# Editing a minibinder against a DUF7053 protein

The surface this binder covers is largely greasy: proline-bearing loops beside a helix rich in methionine, with polar residues scattered among them. It belongs to a DUF7053 domain-containing protein from Xylariomycetidae.

Target: MPAETTISTIIPASTSPESVLKALHDHECYIRITCPQLISYKHISGTPNQLNESCLYEVTDKKPIGQTTFKLTLTNRDDGIEANVDGKAPTGALNIISKWVVSGNKLDEVVTIDSNMLMKKMIKGNVEKSHPEQHQGFYAAAAQA

Starting minibinder, 63 residues: DESEFTDEQKEVVENFIANVKDYPGYNKKLLKKLKKLYKSKKPKSFKIAISIIADYLKKIIFF

Modelled complex:
């Protein structure tokens, strides 16, 4: 059974929902905010500025004991963005789907985790702990645009 | 205690032991310790093994 969690934050009055949506649709912005230890990424396929088109990236991120490379699919939606991460660990495969929606003065992020129970629990806990700061990152990016 | 660990949890430990050599930060001493803890069949030892695996996974899993 996949696990699910939702992160919801309020868009600051100093920015606009439209600017947040623009930041979410900027794939470099998305990758840099969600991967703060980013080493590099490579666009593999798809058209980044096309709504509802899946764009595939290969992302390399620095970790405490080395680096990892994973596949990230980003699909822009009218009201947000959908991210799909496919990865693997010594304990098995994992899939993480993140659906971001700008609605009124709120940014909602729904994260679905499909993996073994150990990784589900670990990933869910980290998302709940660290992703509110990612929301603030998008607000900062939106304010500067 | 031992009856509270599912077949899935045991499989997690077994898969980790079998595959971790292909991942960054592989440590032979850690692997030997995990094998000993798992083979002991003691509930406290199994919880320690799971904790060690969880600590390793936190260092390599994207989230």
């Amino acid at each position: 059974m996949p696990a699910e969690t939702t992160i919801s934050t309020i868009i600051p009055a100093s920015t606009s929902p439209e600017s947040v949506l623009k930041a979410l649709h900027d794939h470099e912005c998305y990758i840099r905010i969600t991967c703060p230890q980013l080493i590099s990424y490579k666009h593999i396929s798809g058209t980044p500025n096309q709504l509802n088109e899946s764009c595939l990236y290969e992302v390399t991120d620095k970790k405490p004991i080395g680096q990892t490379t994973f596949k990230l699919t980003l699909t822009n939606r009218d009201d947000g963005i959908e991210a799909n991460v496919d990865g693997k660990a010594p304990t098995g495969a994992l899939n993480i789907i993140s659906k971001w929606v700008v609605s009124g003065n709120k940014l909602d992020e729904v994260v679905t985790i499909d993996s073994n129970m150990l990784m589900k629990k670990m990933i869910k806990g980290n998302v709940e702990k660290s992703h509110p700061e990612q929301h603030q990152g998008f607000y900062a990016a939106a304010a500067q645009a | 205690d031992e009856s509270e660990f599912t077949d899935e949890q045991k499989e997690v430990v077994e898969n980790f032991i079998a595959n971790v050599k292909d991942y960054p930060g592989y440590n032979k001493k850690l692997l030997k310790k995990l094998k000993k803890l798992y083979k002991s069949k003691k509930p406290k030892s199994f919880k320690i093994a799971i904790s060690i695996i969880a600590d390793y996974l936190k260092k390599i899993i994207f989230f």

The binder's first helix and the following loop lie against target P90 and T91. Its third helix spans target P64 and I65 and the helical residues L118, M119, M122 and I123. Every structure and binding outcome here is computed, and none is measured. Each mutant is compared with the parent sequence, the best design so far.

## 1. Y56→F and K59→E

Swapping in Y56→F and K59→E is predicted to leave an equally good binder. In the third helix, position 56 keeps target P90 but loses I65, while position 59 keeps target I65 but loses P64. Neither the hydroxyl nor the positive charge seems essential. The parent sequence stays.

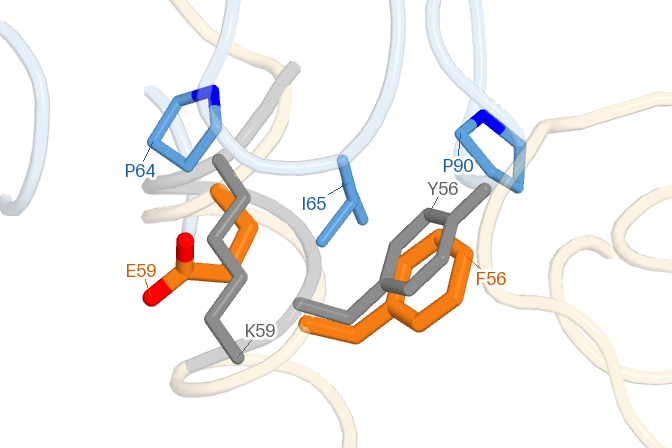
Y56→F and K59→E near target P64, I65 and P90, with old side chains gray, new ones orange and target residues blue. Throughout, dashed lines are the polar contacts of just the one model drawn; the text goes by what most predictions agree on, which may be fewer bonds.

## 2. V12→I

From what the model says, V12→I likely enhances binding. Valine in the first helix touches target T91 and N116. Isoleucine keeps both and reaches L118, so its extra carbon probably buries more hydrophobic surface. The edit is carried forward.

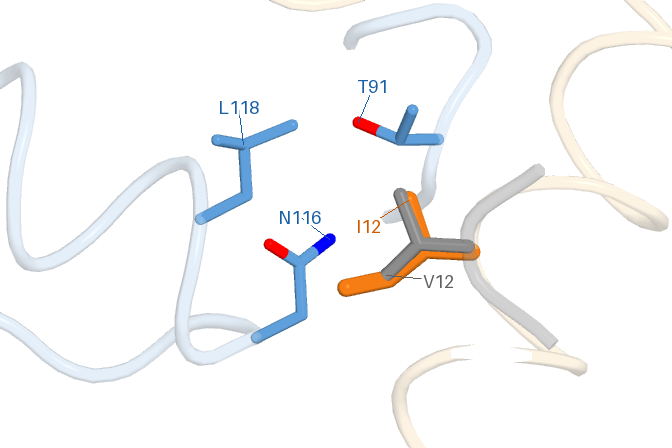
V12→I beside target T91, N116 and L118.

## 3. V20→L

The predicted effect of V20→L on binding is neutral. This first-helix valine rests against target P90, which leucine only grazes. Binder F16 gains a backbone hydrogen bond to that proline while binder I60 loses contact with it, perhaps an even trade. The edit is set aside.

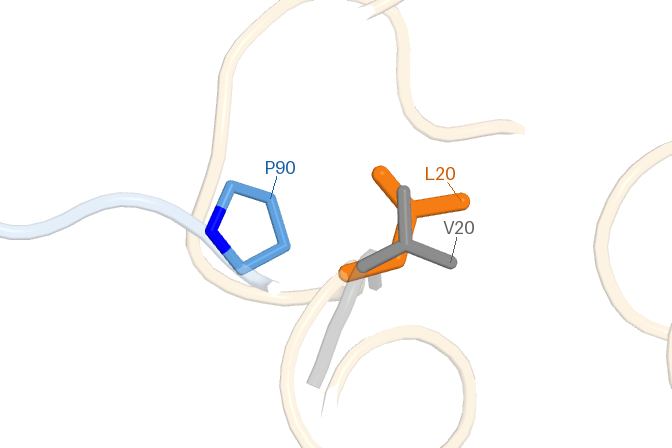
V20→L beside target P90.

## 4. V20→L, Y23→F and K58→N

The binder with V20→L, Y23→F and K58→N is predicted to outbind the parent sequence. Without its hydroxyl, loop residue 23 adds target K88 to its contacts with A89 and P90. Binder L20 again skims P90, and position 58 stays on target M122. V20→L alone is neutral, which points to the other edits or the combination. All three are kept.

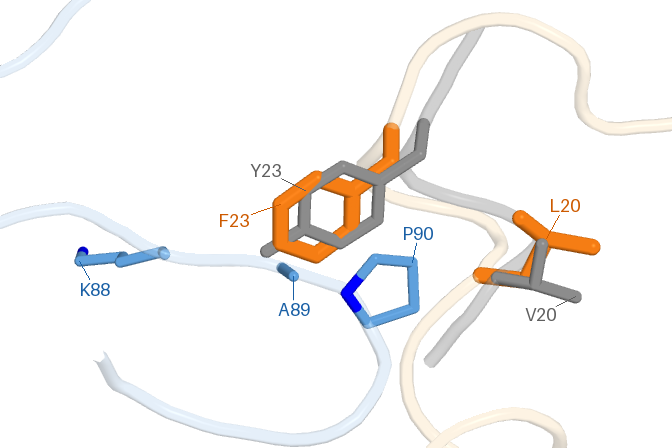
Y23→F and V20→L with target K88, A89 and P90.

## 5. N15→F and P24→R

If N15→F and P24→R are introduced, binding is expected to weaken sharply. In the parent sequence, N15 touches target T91 and loop residue P24 touches target I65. The mutant cannot be placed reliably, so its contacts offer no explanation. Both edits are dropped.

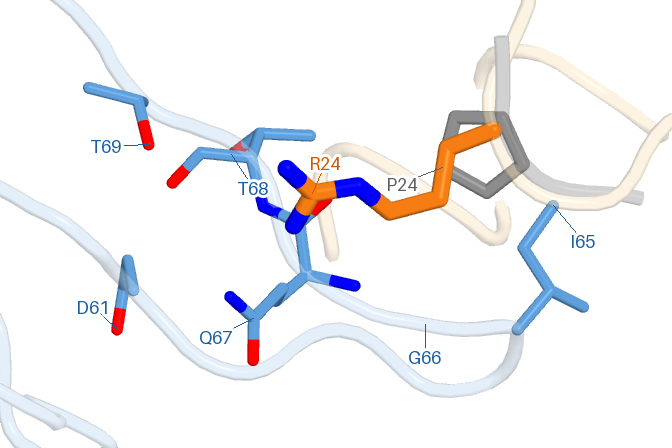
P24→R laid onto the parent's pose, near target D61, I65, G66, Q67, T68 and T69.

## 6. I12→N, A54→L and N58→L

Swapping in I12→N, A54→L and N58→L gives a much weaker predicted binder. N12 still touches target T91 and L118 but trades packing against N116 for a hydrogen bond. Binder L54 settles against target L118, and L58 stays on M122. Burying a polar amide at 12 may be costly, though no edit is isolated. None is kept.

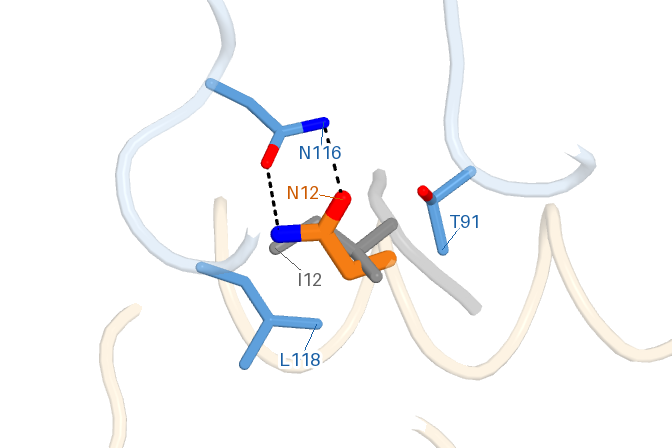
I12→N among target T91, N116 and L118.

## 7. Q9→E and I61→L

According to the model, Q9→E with I61→L likely improves binding. Position 9, in the first helix, has no lasting target contact either way. L61, ending the third helix, meets target M119 and I123 just as isoleucine does. The contacts don't explain the gain, but both edits join the parent sequence.

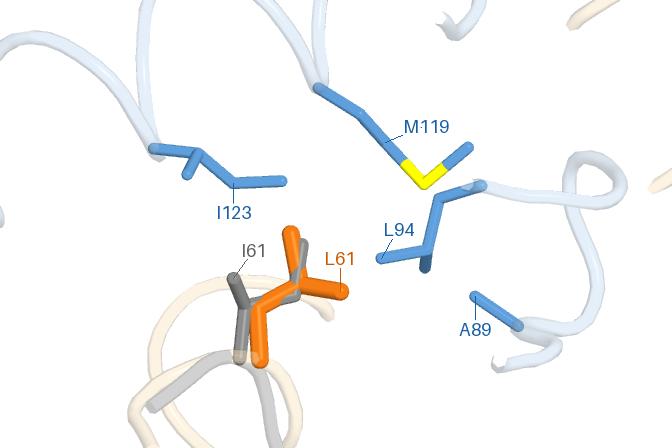
I61→L with target A89, L94, M119 and I123.

## 8. F16→Q

The computed effect of F16→Q on binding is negative. Glutamine still touches target P90 and T91 from the first helix, but the backbone hydrogen bond to P90 disappears. An aromatic ring probably seats this loop better than a flexible amide. F16 stays.

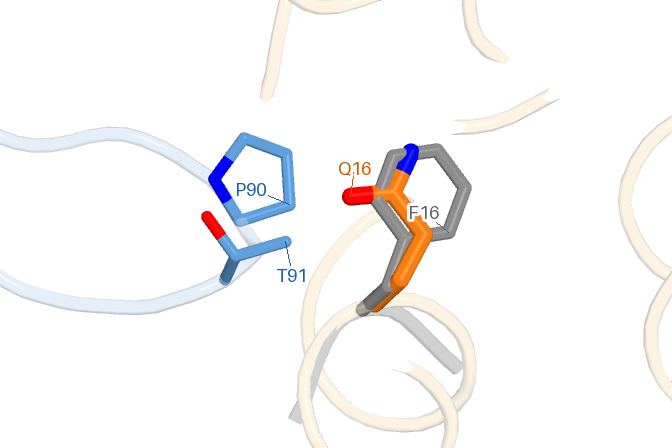
F16→Q against target P90 and T91.

## 9. K59→R

The binder with K59→R matches the parent sequence in predicted binding. Both side chains lie against target P64 and I65, presumably using their hydrocarbon stems more than their charged tips. Lysine is retained.

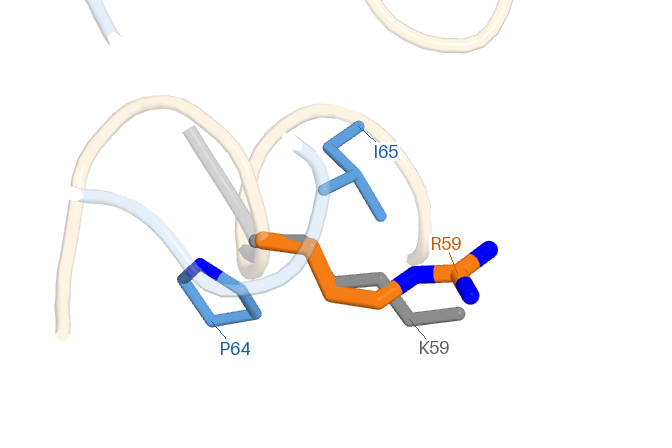
K59→R beside target P64 and I65.

## 10. A54→K and F62→L

If A54→K and F62→L are introduced, modelled binding stays about the same. K54 leans on target L118, which alanine hardly reaches. In the binder's tail, residue 62 shifts from target N126 to P64 and keeps its backbone hydrogen bond to target K63. Leucine seems an adequate hydrophobic substitute in this pairing. Neither edit is adopted.

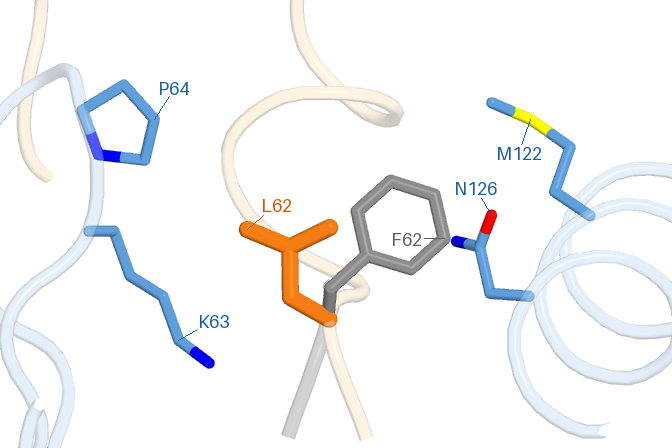
F62→L with target K63, P64, M122 and N126.

## 11. F23→Y, K47→S and F62→P

Swapping in F23→Y, K47→S and F62→P is predicted to leave a weaker binder. Y23 hydrogen-bonds to the backbone of target A89 but loses K88. Position 47 makes no consistent target contact before or after. P62 gives up target N126 and the bond to target K63, touching L94 instead. Either position 23 or 62 could be responsible, and the parent sequence stands.

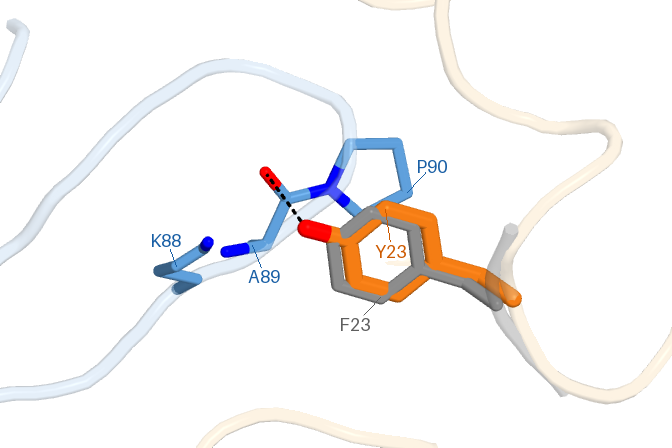
F23→Y beside target K88, A89 and P90.

## 12. F16→L, K59→Q and F62→S

The model suggests that F16→L, K59→Q and F62→S together greatly diminish binding. L16 loses the backbone bond to target P90, and Q59 loses target P64. S62 adds a hydrogen bond to target K63 but leaves N126. Removing two aromatic rings is a plausible cause, since position 59 tolerates other edits. All three are discarded.

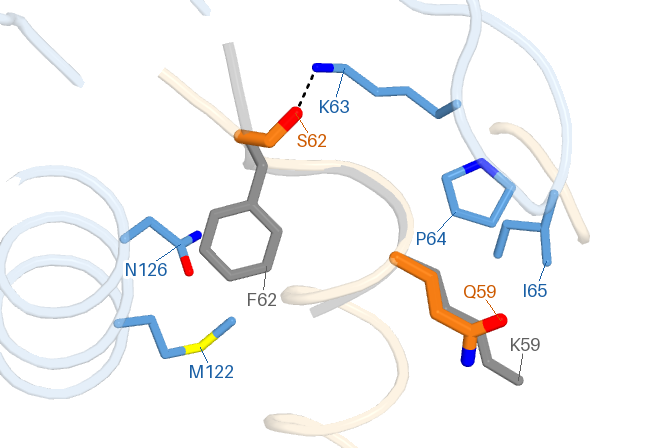
F62→S and K59→Q with target K63, P64, I65, M122 and N126.

## 13. F63→Y

The predicted effect of F63→Y on binding is positive. The binder's last residue moves from target F70 to target P36, Q37, D61 and K63, hydrogen-bonding to D61. The hydroxyl probably anchors the ring in this more polar patch. Binder K59 also gains a backbone bond with target I65. The edit is kept.

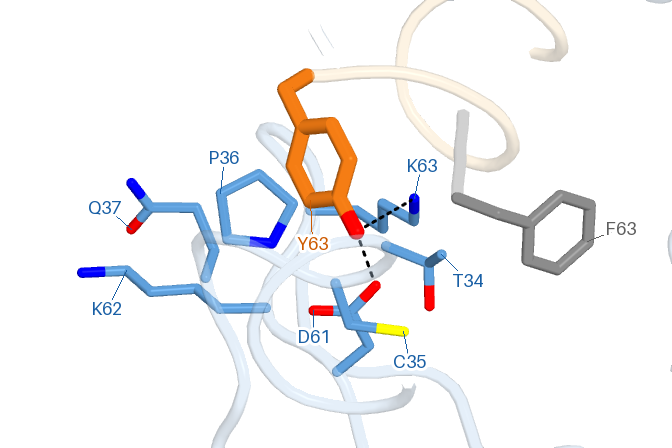
F63→Y, with the old binder laid onto the new pose, near target T34 to Q37 and D61 to K63.

## 14. F23→M

The binder with F23→M falls far below the parent sequence in predicted binding. Methionine keeps target A89 and P90 but misses K88, and neighboring binder P24 loses target I65 and G66. A rigid ring may help brace the binder against both target loops. F23 remains.

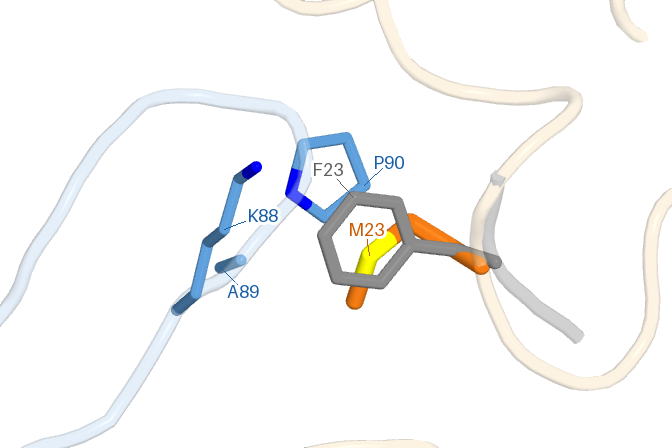
F23→M against target K88, A89 and P90.

## 15. I53→R

If I53→R is introduced, binding is expected to weaken greatly. This third-helix isoleucine only brushes target T91 and L118, and the mutant has no dependable modelled placement. A long, charged side chain might disrupt the binder's own packing or crowd the interface, but the contacts cannot say. The edit is rejected.

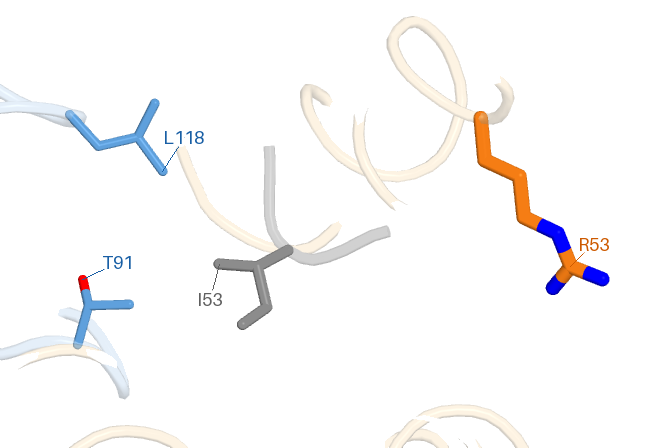
I53→R laid onto the parent's pose, near target T91 and L118.

## 16. F23→L

Swapping in F23→L leaves a far weaker binder in the prediction. Leucine holds only target P90, losing K88 and A89. The third helix also sheds contacts, although the first gains some. As with methionine, hydrophobicity without a ring appears insufficient. The parent sequence is unchanged.

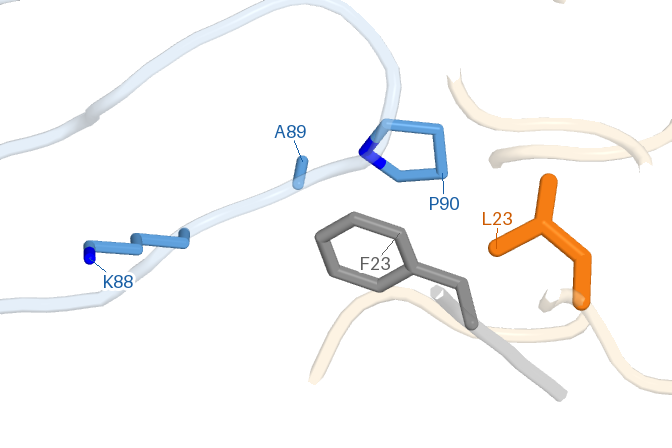
F23→L near target K88, A89 and P90.

## 17. F62→P

From what the model says, F62→P likely diminishes binding. Phenylalanine now lies across target M122, I123 and N126, whereas proline touches L94, and binder Y63 loses target P36. Proline's constrained backbone may redirect the tail, which could also account for mutant 11. F62 is retained.

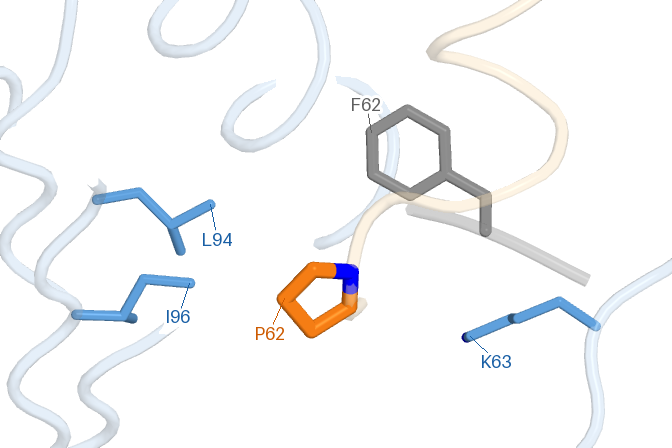
F62→P, with the old binder laid onto the new pose, near target K63, L94 and I96.

## What this target wants

The best design is mutant 13, predicted to bind far better than the start. It carries Q9→E, V12→I, V20→L, Y23→F, K58→N, I61→L and F63→Y.

Final sequence: DESEFTDEEKEIVENFIANLKDFPGYNKKLLKKLKKLYKSKKPKSFKIAISIIADYLNKILFY

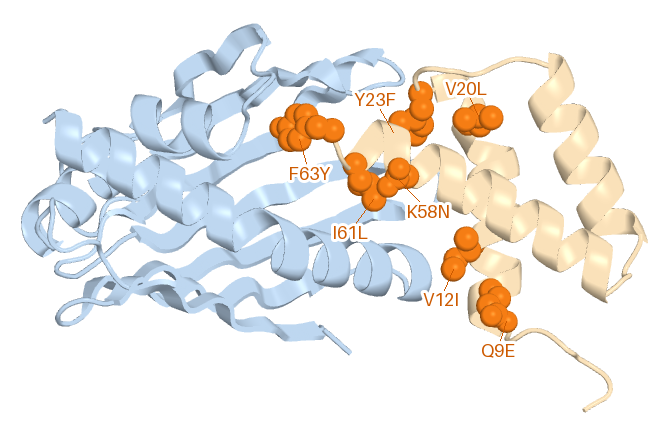
The final complex, with the target pale blue, the binder pale orange and side chains that differ from the start as orange spheres.

The predictions favor aromatic rings around target P90, with phenylalanine at binder positions 16 and 23. Along the target's helix they favor hydrophobic side chains: isoleucine at binder position 12 reaches target L118, while binder L57, L61 and F62 cover target M119, M122 and I123. At the binder's end, they favor a tyrosine that can hydrogen-bond to target D61. Binder position 59 appears more forgiving.

The edits to avoid in the binder, by these predictions, are methionine or leucine at 23, glutamine at 16, arginine at 53 and proline at 62. Asparagine at 12, serine at 62 and the pairing of N15→F with P24→R are also suspect, though that evidence comes only from combined edits.